# Fitting a nanobody to an ABC transporter permease

The starting design is a nanobody with no settled position on its target, a bacterial ABC transporter permease (the sequence shown may be just one domain). Nothing here is measured: the structures are predictions, and every effect on binding is a computed judgement of the modelled interface.

Target sequence: MYKIDPAKTELAEEFKANPFGPHSAELQKVLNVMRWEPMEGKHVLVNTVPHKEWCLAQLPGKRGVPVTLHEDVKFTDLGEAEWHIFKIRWKKHTGVELEG

Starting nanobody: QLQLQESGPGLVKPSETLSLTCTVSGGFDNSGLYAWGWIRQPPGKGLEWIGHIFSNGRAYYNPSLENRVTISVDTSKNQFSLKLSSVTAADTAVYYCARENVIFGLLGHDLEDYRGQGTLVTVSS

In silico complex, binder last:
Amino acid sequence: MYKIDPAKTELAEEFKANPFGPHSAELQKVLNVMRWEPMEGKHVLVNTVPHKEWCLAQLPGKRGVPVTLHEDVKFTDLGEAEWHIFKIRWKKHTGVELEG
Amino acid sequence: QLQLQESGPGLVKPSETLSLTCTVSGGFDNSGLYAWGWIRQPPGKGLEWIGHIFSNGRAYYNPSLENRVTISVDTSKNQFSLKLSSVTAADTAVYYCARENVIFGLLGHDLEDYRGQGTLVTVSS
Repeated sequence: MYKIDPAKTELAEEFKANPFGPHSAELQKVLNVMRWEPMEGKHVLVNTVPHKEWCLAQLPGKRGVPVTLHEDVKFTDLGEAEWHIFKIRWKKHTGVELEG
Repeated sequence: QLQLQESGPGLVKPSETLSLTCTVSGGFDNSGLYAWGWIRQPPGKGLEWIGHIFSNGRAYYNPSLENRVTISVDTSKNQFSLKLSSVTAADTAVYYCARENVIFGLLGHDLEDYRGQGTLVTVSS
């Protein structure tokens, strides 16, 4: 299984600069690992207003339990929102916080 | 297989409340991964998003309609509803209910969206 190397911060910089792609082959490996995280407690974005607003949330991992909305953390730019998610998952996988 | 079906009166008088129900065959996806929404298309115009409701009970509305609209959900009946108050001829439209893919986070795939067949509601004396 691919392990995210916390020293390769240039991959995080690539994502921040171009969150929607196309992405380098190694960044794609990072994103694949992040995308396939278990559902329980997984940080996601909820599109609260189509095309206009995204809210940080966490999946419960159980059927019939609603997502937890973090209503004090909202974005009006999807790229900024995706970067926020990337930073959370980077820390989860590497133990190292990204700046910015 | 998920199916959505709109029901309610096809004719509503001006100043009254338009009320529609959407029945979700195959049950709600109760994971909280979707929003349950209402969309309309006035004659000769494009689609207009009315609003949606999440599994946590929060509803969000099109700002142009928010003073007149209420969306609610009854998971025990596999239904969600639309009420639009103080209608005028401008509210004449085909109304659709829909399941909306609202979960984002590291863009890799889209979940499938579903829409009902639509029901014409005419506002007329």

Residues are numbered sequentially along each chain, not by an antibody scheme. Each candidate makes one change to the template, meaning the best design so far.

## The binder's CDR2 and CDR3 loops

Does S55→D, which adds a negative charge to CDR2, strengthen binding? Like every residue in this template, S55 has no dependable contacts.

Result: No, predicted binding stays about the same. The nanobody's position remains uncertain, and S55 stays.

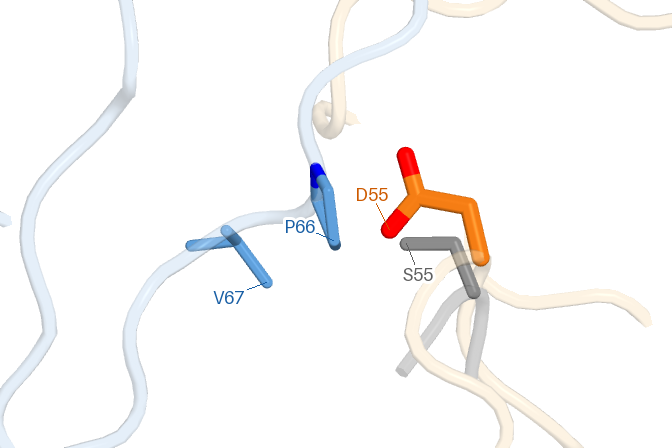
S55→D near target P66 and V67, with the old side chain gray, the new one orange and target residues blue. In every panel, a dashed line is a polar contact in that particular model; only those that persist from model to model count as bonds in the text.

True or false: L106→K, which trades a CDR3 leucine for a positive charge, strengthens binding.

Result: False; predicted binding gets weaker. There is no trustworthy arrangement of the two proteins to explain why.

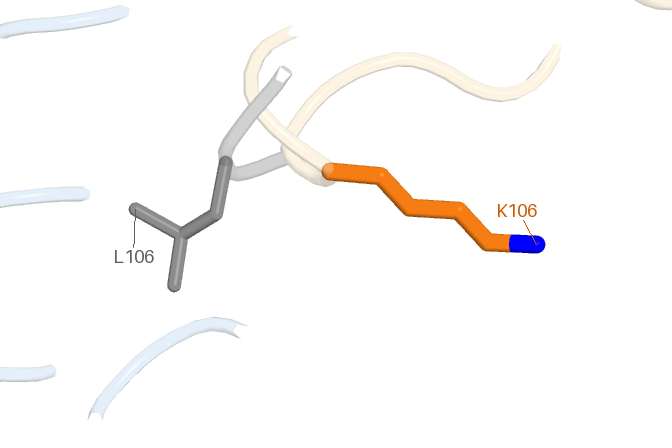
L106→K, with the old binder laid onto the new pose and no target residue close enough to draw.

Assuming the I103→W variant were built, with a bulky aromatic ring in CDR3, would it beat the template?

Result: Probably not; it is predicted to fall short. The binder still lacks a definite site.

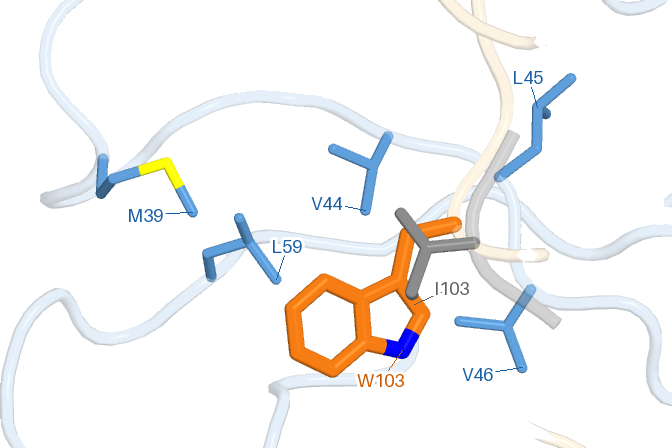
I103→W near target M39, V44, L45, V46 and L59.

What happens to affinity when L106→D puts a short acidic side chain into CDR3?

Result: Computed affinity holds steady. Docking remains unresolved, and the template keeps its leucine.

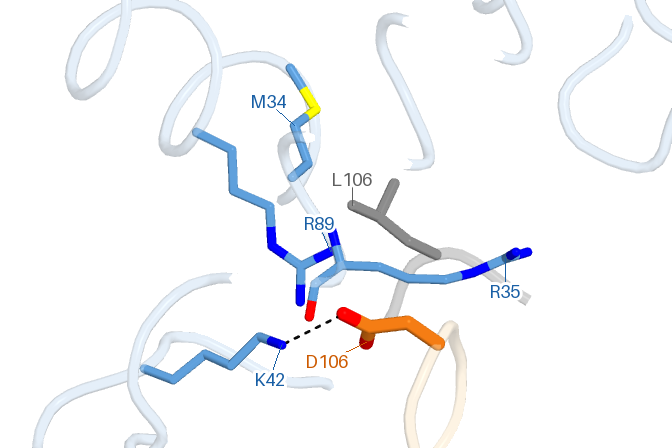
L106→D near target M34, R35, K42 and R89, with the old binder laid onto the new pose.

Could S55→R, which brings a long basic side chain to CDR2, cost the binder some grip?

Result: No, the predicted grip stays as before. Neither charge tried here settles the nanobody into place.

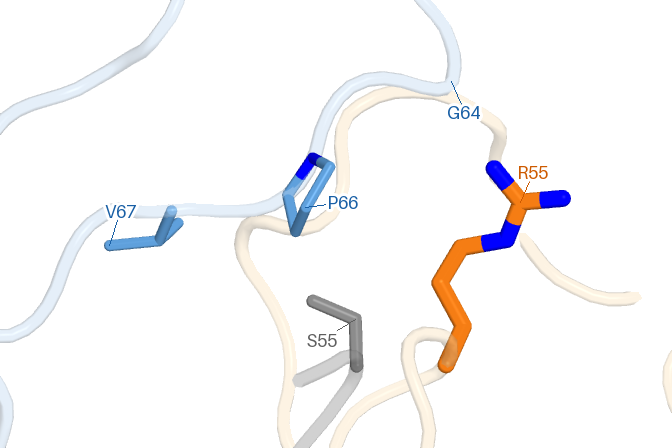
S55→R near target G64, P66 and V67.

Would you expect H52→V, which replaces a polar CDR2 ring with a small nonpolar group, to destabilise the complex?

Result: Yes, the modelled complex is likely destabilised. Neither version docks convincingly, so the cause is unclear.

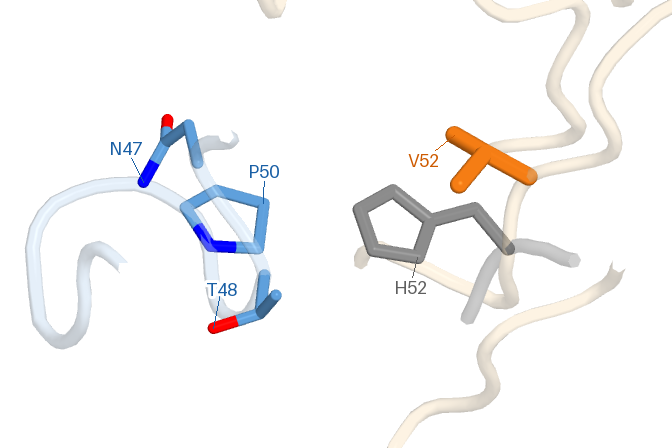
H52→V near target N47, T48 and P50.

Does V102→Y, which enlarges a small CDR3 side chain, strengthen binding?

Result: No, predicted binding gets weaker. There are again no reliable contacts to interpret, and the starting design remains the template.

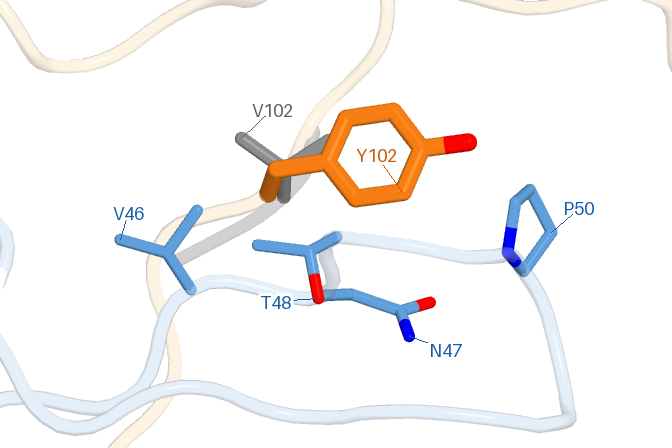
V102→Y near target V46, N47, T48 and P50.

True or false: G105→D, which replaces a flexible CDR3 glycine with an acid, strengthens binding.

Result: True, predicted binding improves, and the nanobody takes up a defined position. D105 forms salt bridges with target K42 and R89 and rests against target V44. Pairing with these positive charges probably anchors the loop, and losing glycine may also stiffen it. This candidate becomes the template.

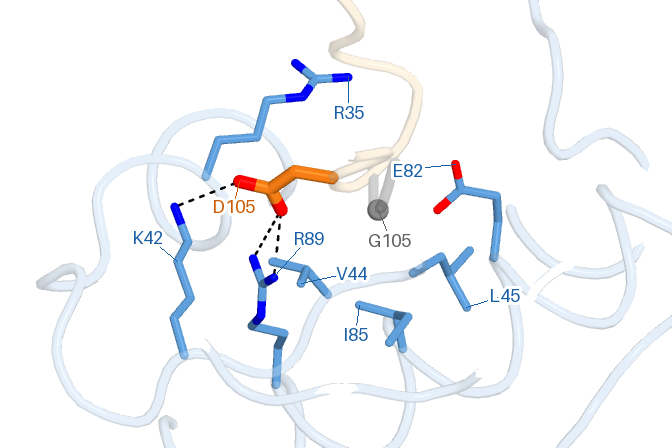
G105→D near target R35, K42, V44 and R89.

## CDR1 at the rim

Binder N30 only grazes target G64 and V65. Assuming the N30→L variant were built, would it beat the template?

Result: Probably not; they are predicted to be even. L30 finds no lasting partner, which suggests this position contributes little. Elsewhere, binder Y60 gains a hydrogen bond to target E71 without any overall benefit, so N30 stays.

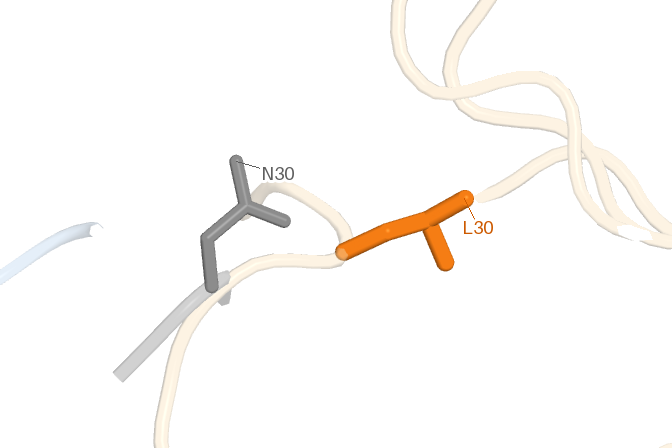
N30→L, with the old binder laid onto the new pose and no target residue near enough to show.

## CDR3 along the target's strand

Binder F104 makes a backbone-to-backbone hydrogen bond with target L45 and touches L45, N47, W54 and L78. What happens to affinity with F104→L?

Result: Predicted affinity rises. L104 keeps the backbone bond and the contacts with W54 and L78, but gives up the packing against L45 and N47. A smaller hydrophobic side chain may simply fit more comfortably. The change joins D105 in the template.

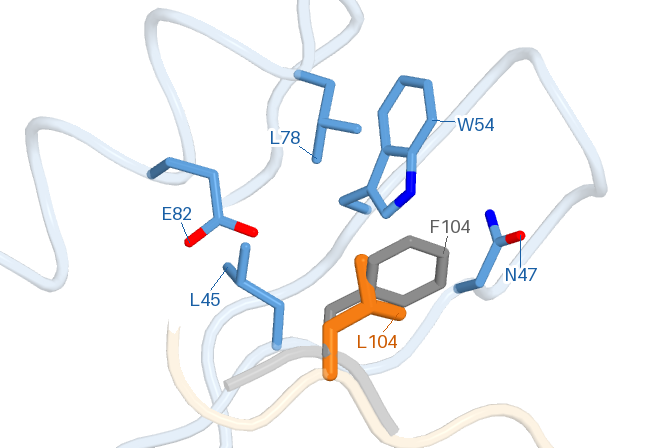
F104→L near target L45, N47, W54 and L78.

Next door, binder I103 leans on target V44. Could I103→L cost the binder some grip?

Result: Yes, the modelled grip loosens, even though L103 keeps V44 and also reaches target L59. Isoleucine branches close to the backbone and favors an extended chain, which may help the loop line up with the target's strand.

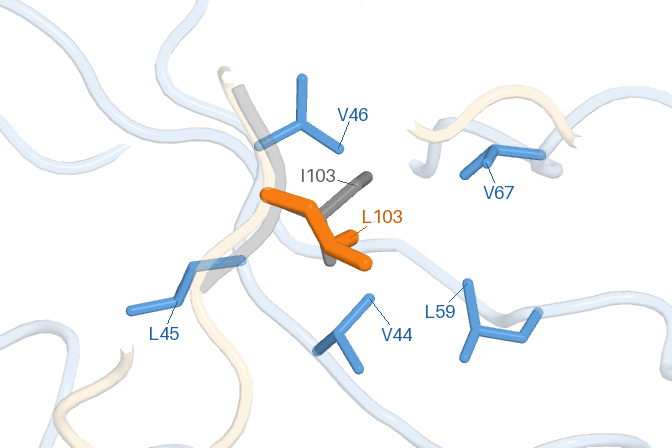
I103→L near target V44, V46 and L59.

## CDR2's edge and the target's helices

In CDR2, binder Y60 lies against target T48 and L69. Would you expect Y60→L to destabilise the complex?

Result: Yes, the complex is predicted to be far less stable, and the nanobody loses its defined position. Leucine probably cannot replace the reach and broad, flat face of tyrosine.

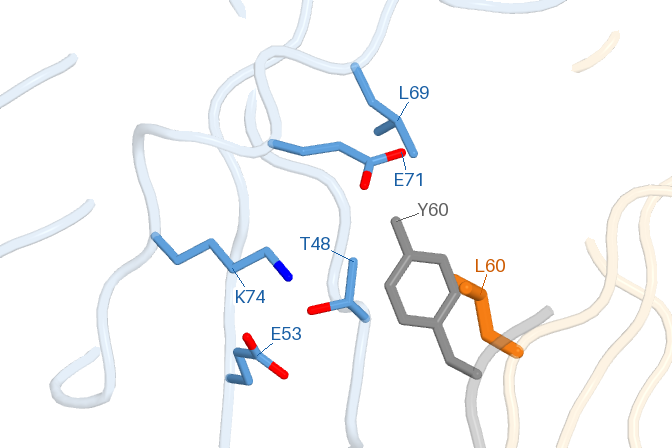
Y60→L near target T48, L69 and E71.

Binder L106 nestles among the target's helical residues L31, M34, R35, I85, F86 and R89, and its backbone hydrogen-bonds to R35. Does L106→E strengthen binding?

Result: No, predicted binding gets far weaker, and docking becomes uncertain. Burying a charge in this largely hydrophobic pocket is probably costly despite the arginines. The earlier L106→D may have been neutral because that template had no settled interface to lose.

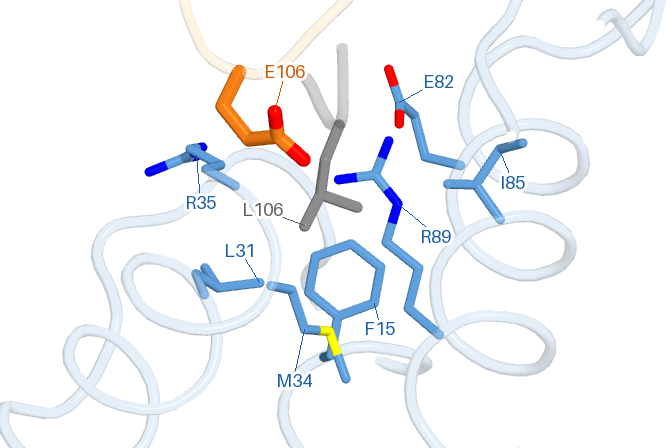
L106→E near target L31, M34, R35, I85 and R89, with the variant laid onto the earlier design's pose.

True or false: Y60→H, which puts a smaller, more polar ring where tyrosine meets target T48 and L69, strengthens binding.

Result: False; computed binding is much weaker. H60 holds T48 but loses L69, and binder H52 loses its hydrogen bond to the T48 backbone. Together with the leucine result, this suggests that the site needs tyrosine's size and shape.

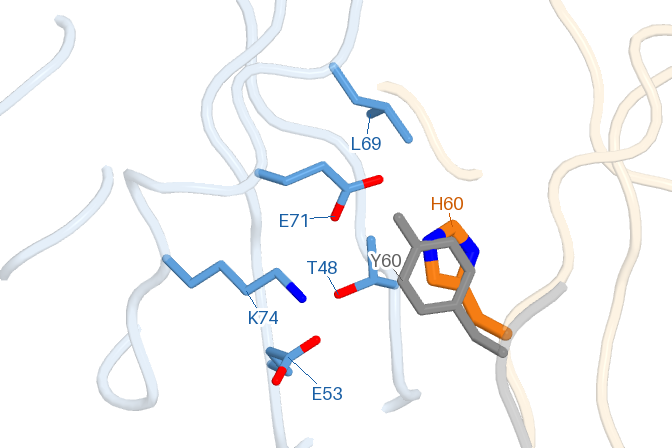
Y60→H near target T48, L69 and E71.

Also in CDR2, binder N56 touches target P66. Assuming the N56→S variant were built, would it beat the template?

Result: Most likely, yes; it is predicted to bind better. S56 makes no consistent contact with the target, so the contacts do not explain the gain, although a smaller residue might ease crowding. The template now carries S56 as well.

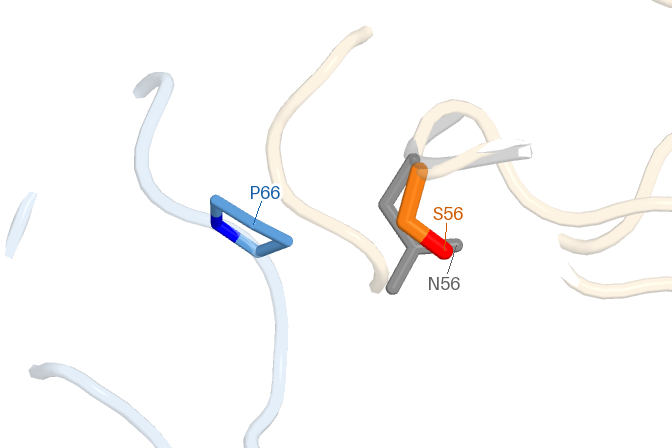
N56→S beside target P66.

## CDR3 from strand to helices

Binder D105 touches target K42 and V44 and forms salt bridges with K42 and R89. What happens to affinity when D105→E lengthens it by one carbon?

Result: Predicted affinity falls. E105 keeps both salt bridges but no longer nestles against K42 and V44. Binder L104 also loses target L78, and binder L106 loses its packing against target R35. The longer acid seems to preserve the charge pairing by nudging the loop out of place.

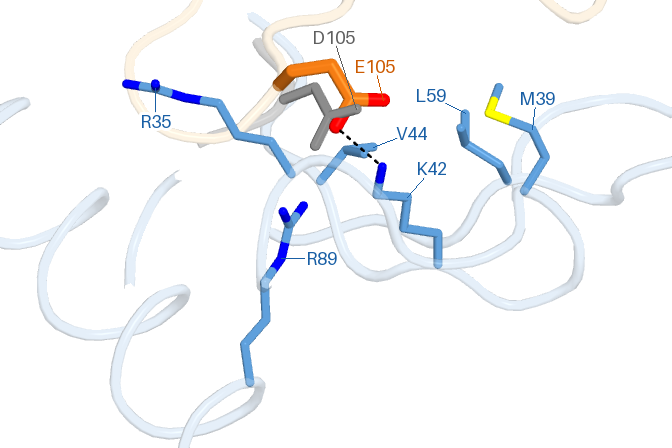
D105→E near target R35, K42, V44 and R89.

Could I103→M, which swaps the isoleucine on target V44 for an unbranched side chain, cost the binder some grip?

Result: Yes, the predicted grip loosens sharply. M103 still touches V44, binder S31 gains a backbone hydrogen bond with target V67, and binder V102 gains packing against target N47. However, binder R58 stops resting on target E71, while Y60 loses both target L69 and a hydrogen bond to E71. The nanobody may be tilting at the expense of CDR2.

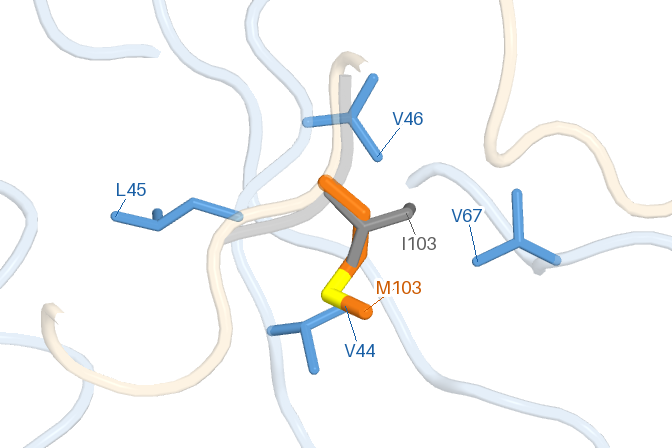
I103→M near target V44, L45, V46 and V67.

Would you expect I103→Y, which puts an aromatic ring at that same V44 contact, to destabilise the complex?

Result: Yes, the modelled complex is likely to be heavily destabilised. Y103 touches target V44, but binder D105 no longer does, and binder L104 loses target L78. The ring probably displaces its neighbours. All four replacements tried here fall short, pointing to a preference for isoleucine's shape.

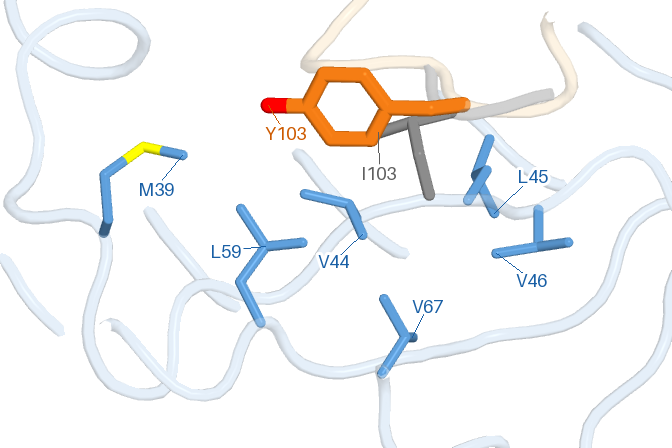
I103→Y near target M39, V44, V46 and L59.

Binder L107 contacts target F15, F20 and E82, and its backbone hydrogen-bonds to E82. Does L107→V strengthen binding?

Result: No, predicted binding stays about the same. V107 preserves those interactions and adds a backbone hydrogen bond to target R35. Either aliphatic residue seems to suit this patch, and the template keeps L107.

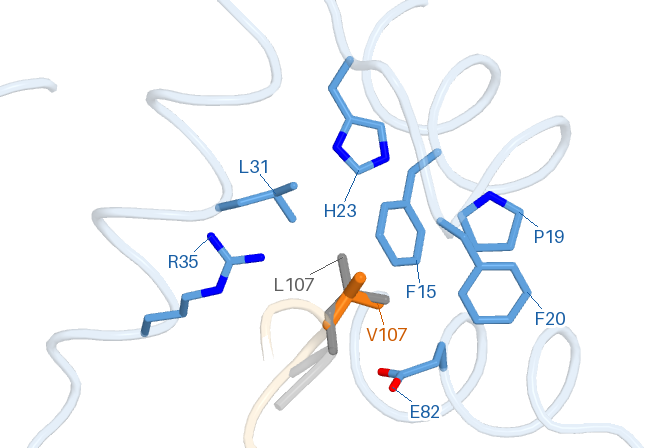
L107→V near target F15, F20, R35 and E82.

## The whole interface

The best design combines G105→D, F104→L and N56→S. It is predicted to bind far better than the start, with a confidently modelled interface.

Final nanobody: QLQLQESGPGLVKPSETLSLTCTVSGGFDNSGLYAWGWIRQPPGKGLEWIGHIFSSGRAYYNPSLENRVTISVDTSKNQFSLKLSSVTAADTAVYYCARENVILDLLGHDLEDYRGQGTLVTVSS

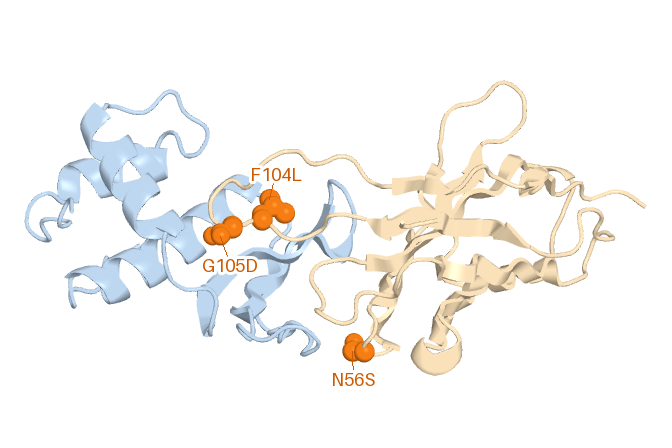
The final complex, with the target pale blue, the binder pale orange and the side chains that differ from the start as orange spheres.

The predictions favor a CDR3 that pairs with the target's strand, through backbone bonds from binder V102 to target N47 and from binder L104 to target L45. Along that stretch they prefer isoleucine at 103 and leucine over phenylalanine at 104. At 105 they favor a short acid that meets target K42 and R89. Leucine at 106 fills the pocket between the helices, and either leucine or valine at 107 covers target F15 and F20.

CDR2 supplies a second foothold. The predictions favor tyrosine at 60, against target T48, L69 and E71, and serine over asparagine at 56. In the final model, binder H52 hydrogen-bonds to the target's T48 backbone. Three binder residues that no candidate changes add support: F54 meets target V46, R58 forms a salt bridge with target E71, and framework W49 rests on target V49 and P50.

The changes to avoid, by these predictions, are a charge at 106, a smaller side chain at 60, a longer acid at 105 and a reshaped or bulkier side chain at 103. On this surface, fit appears to matter as much as chemistry, since even a swap that keeps the charge or the hydrophobic character can weaken predicted binding.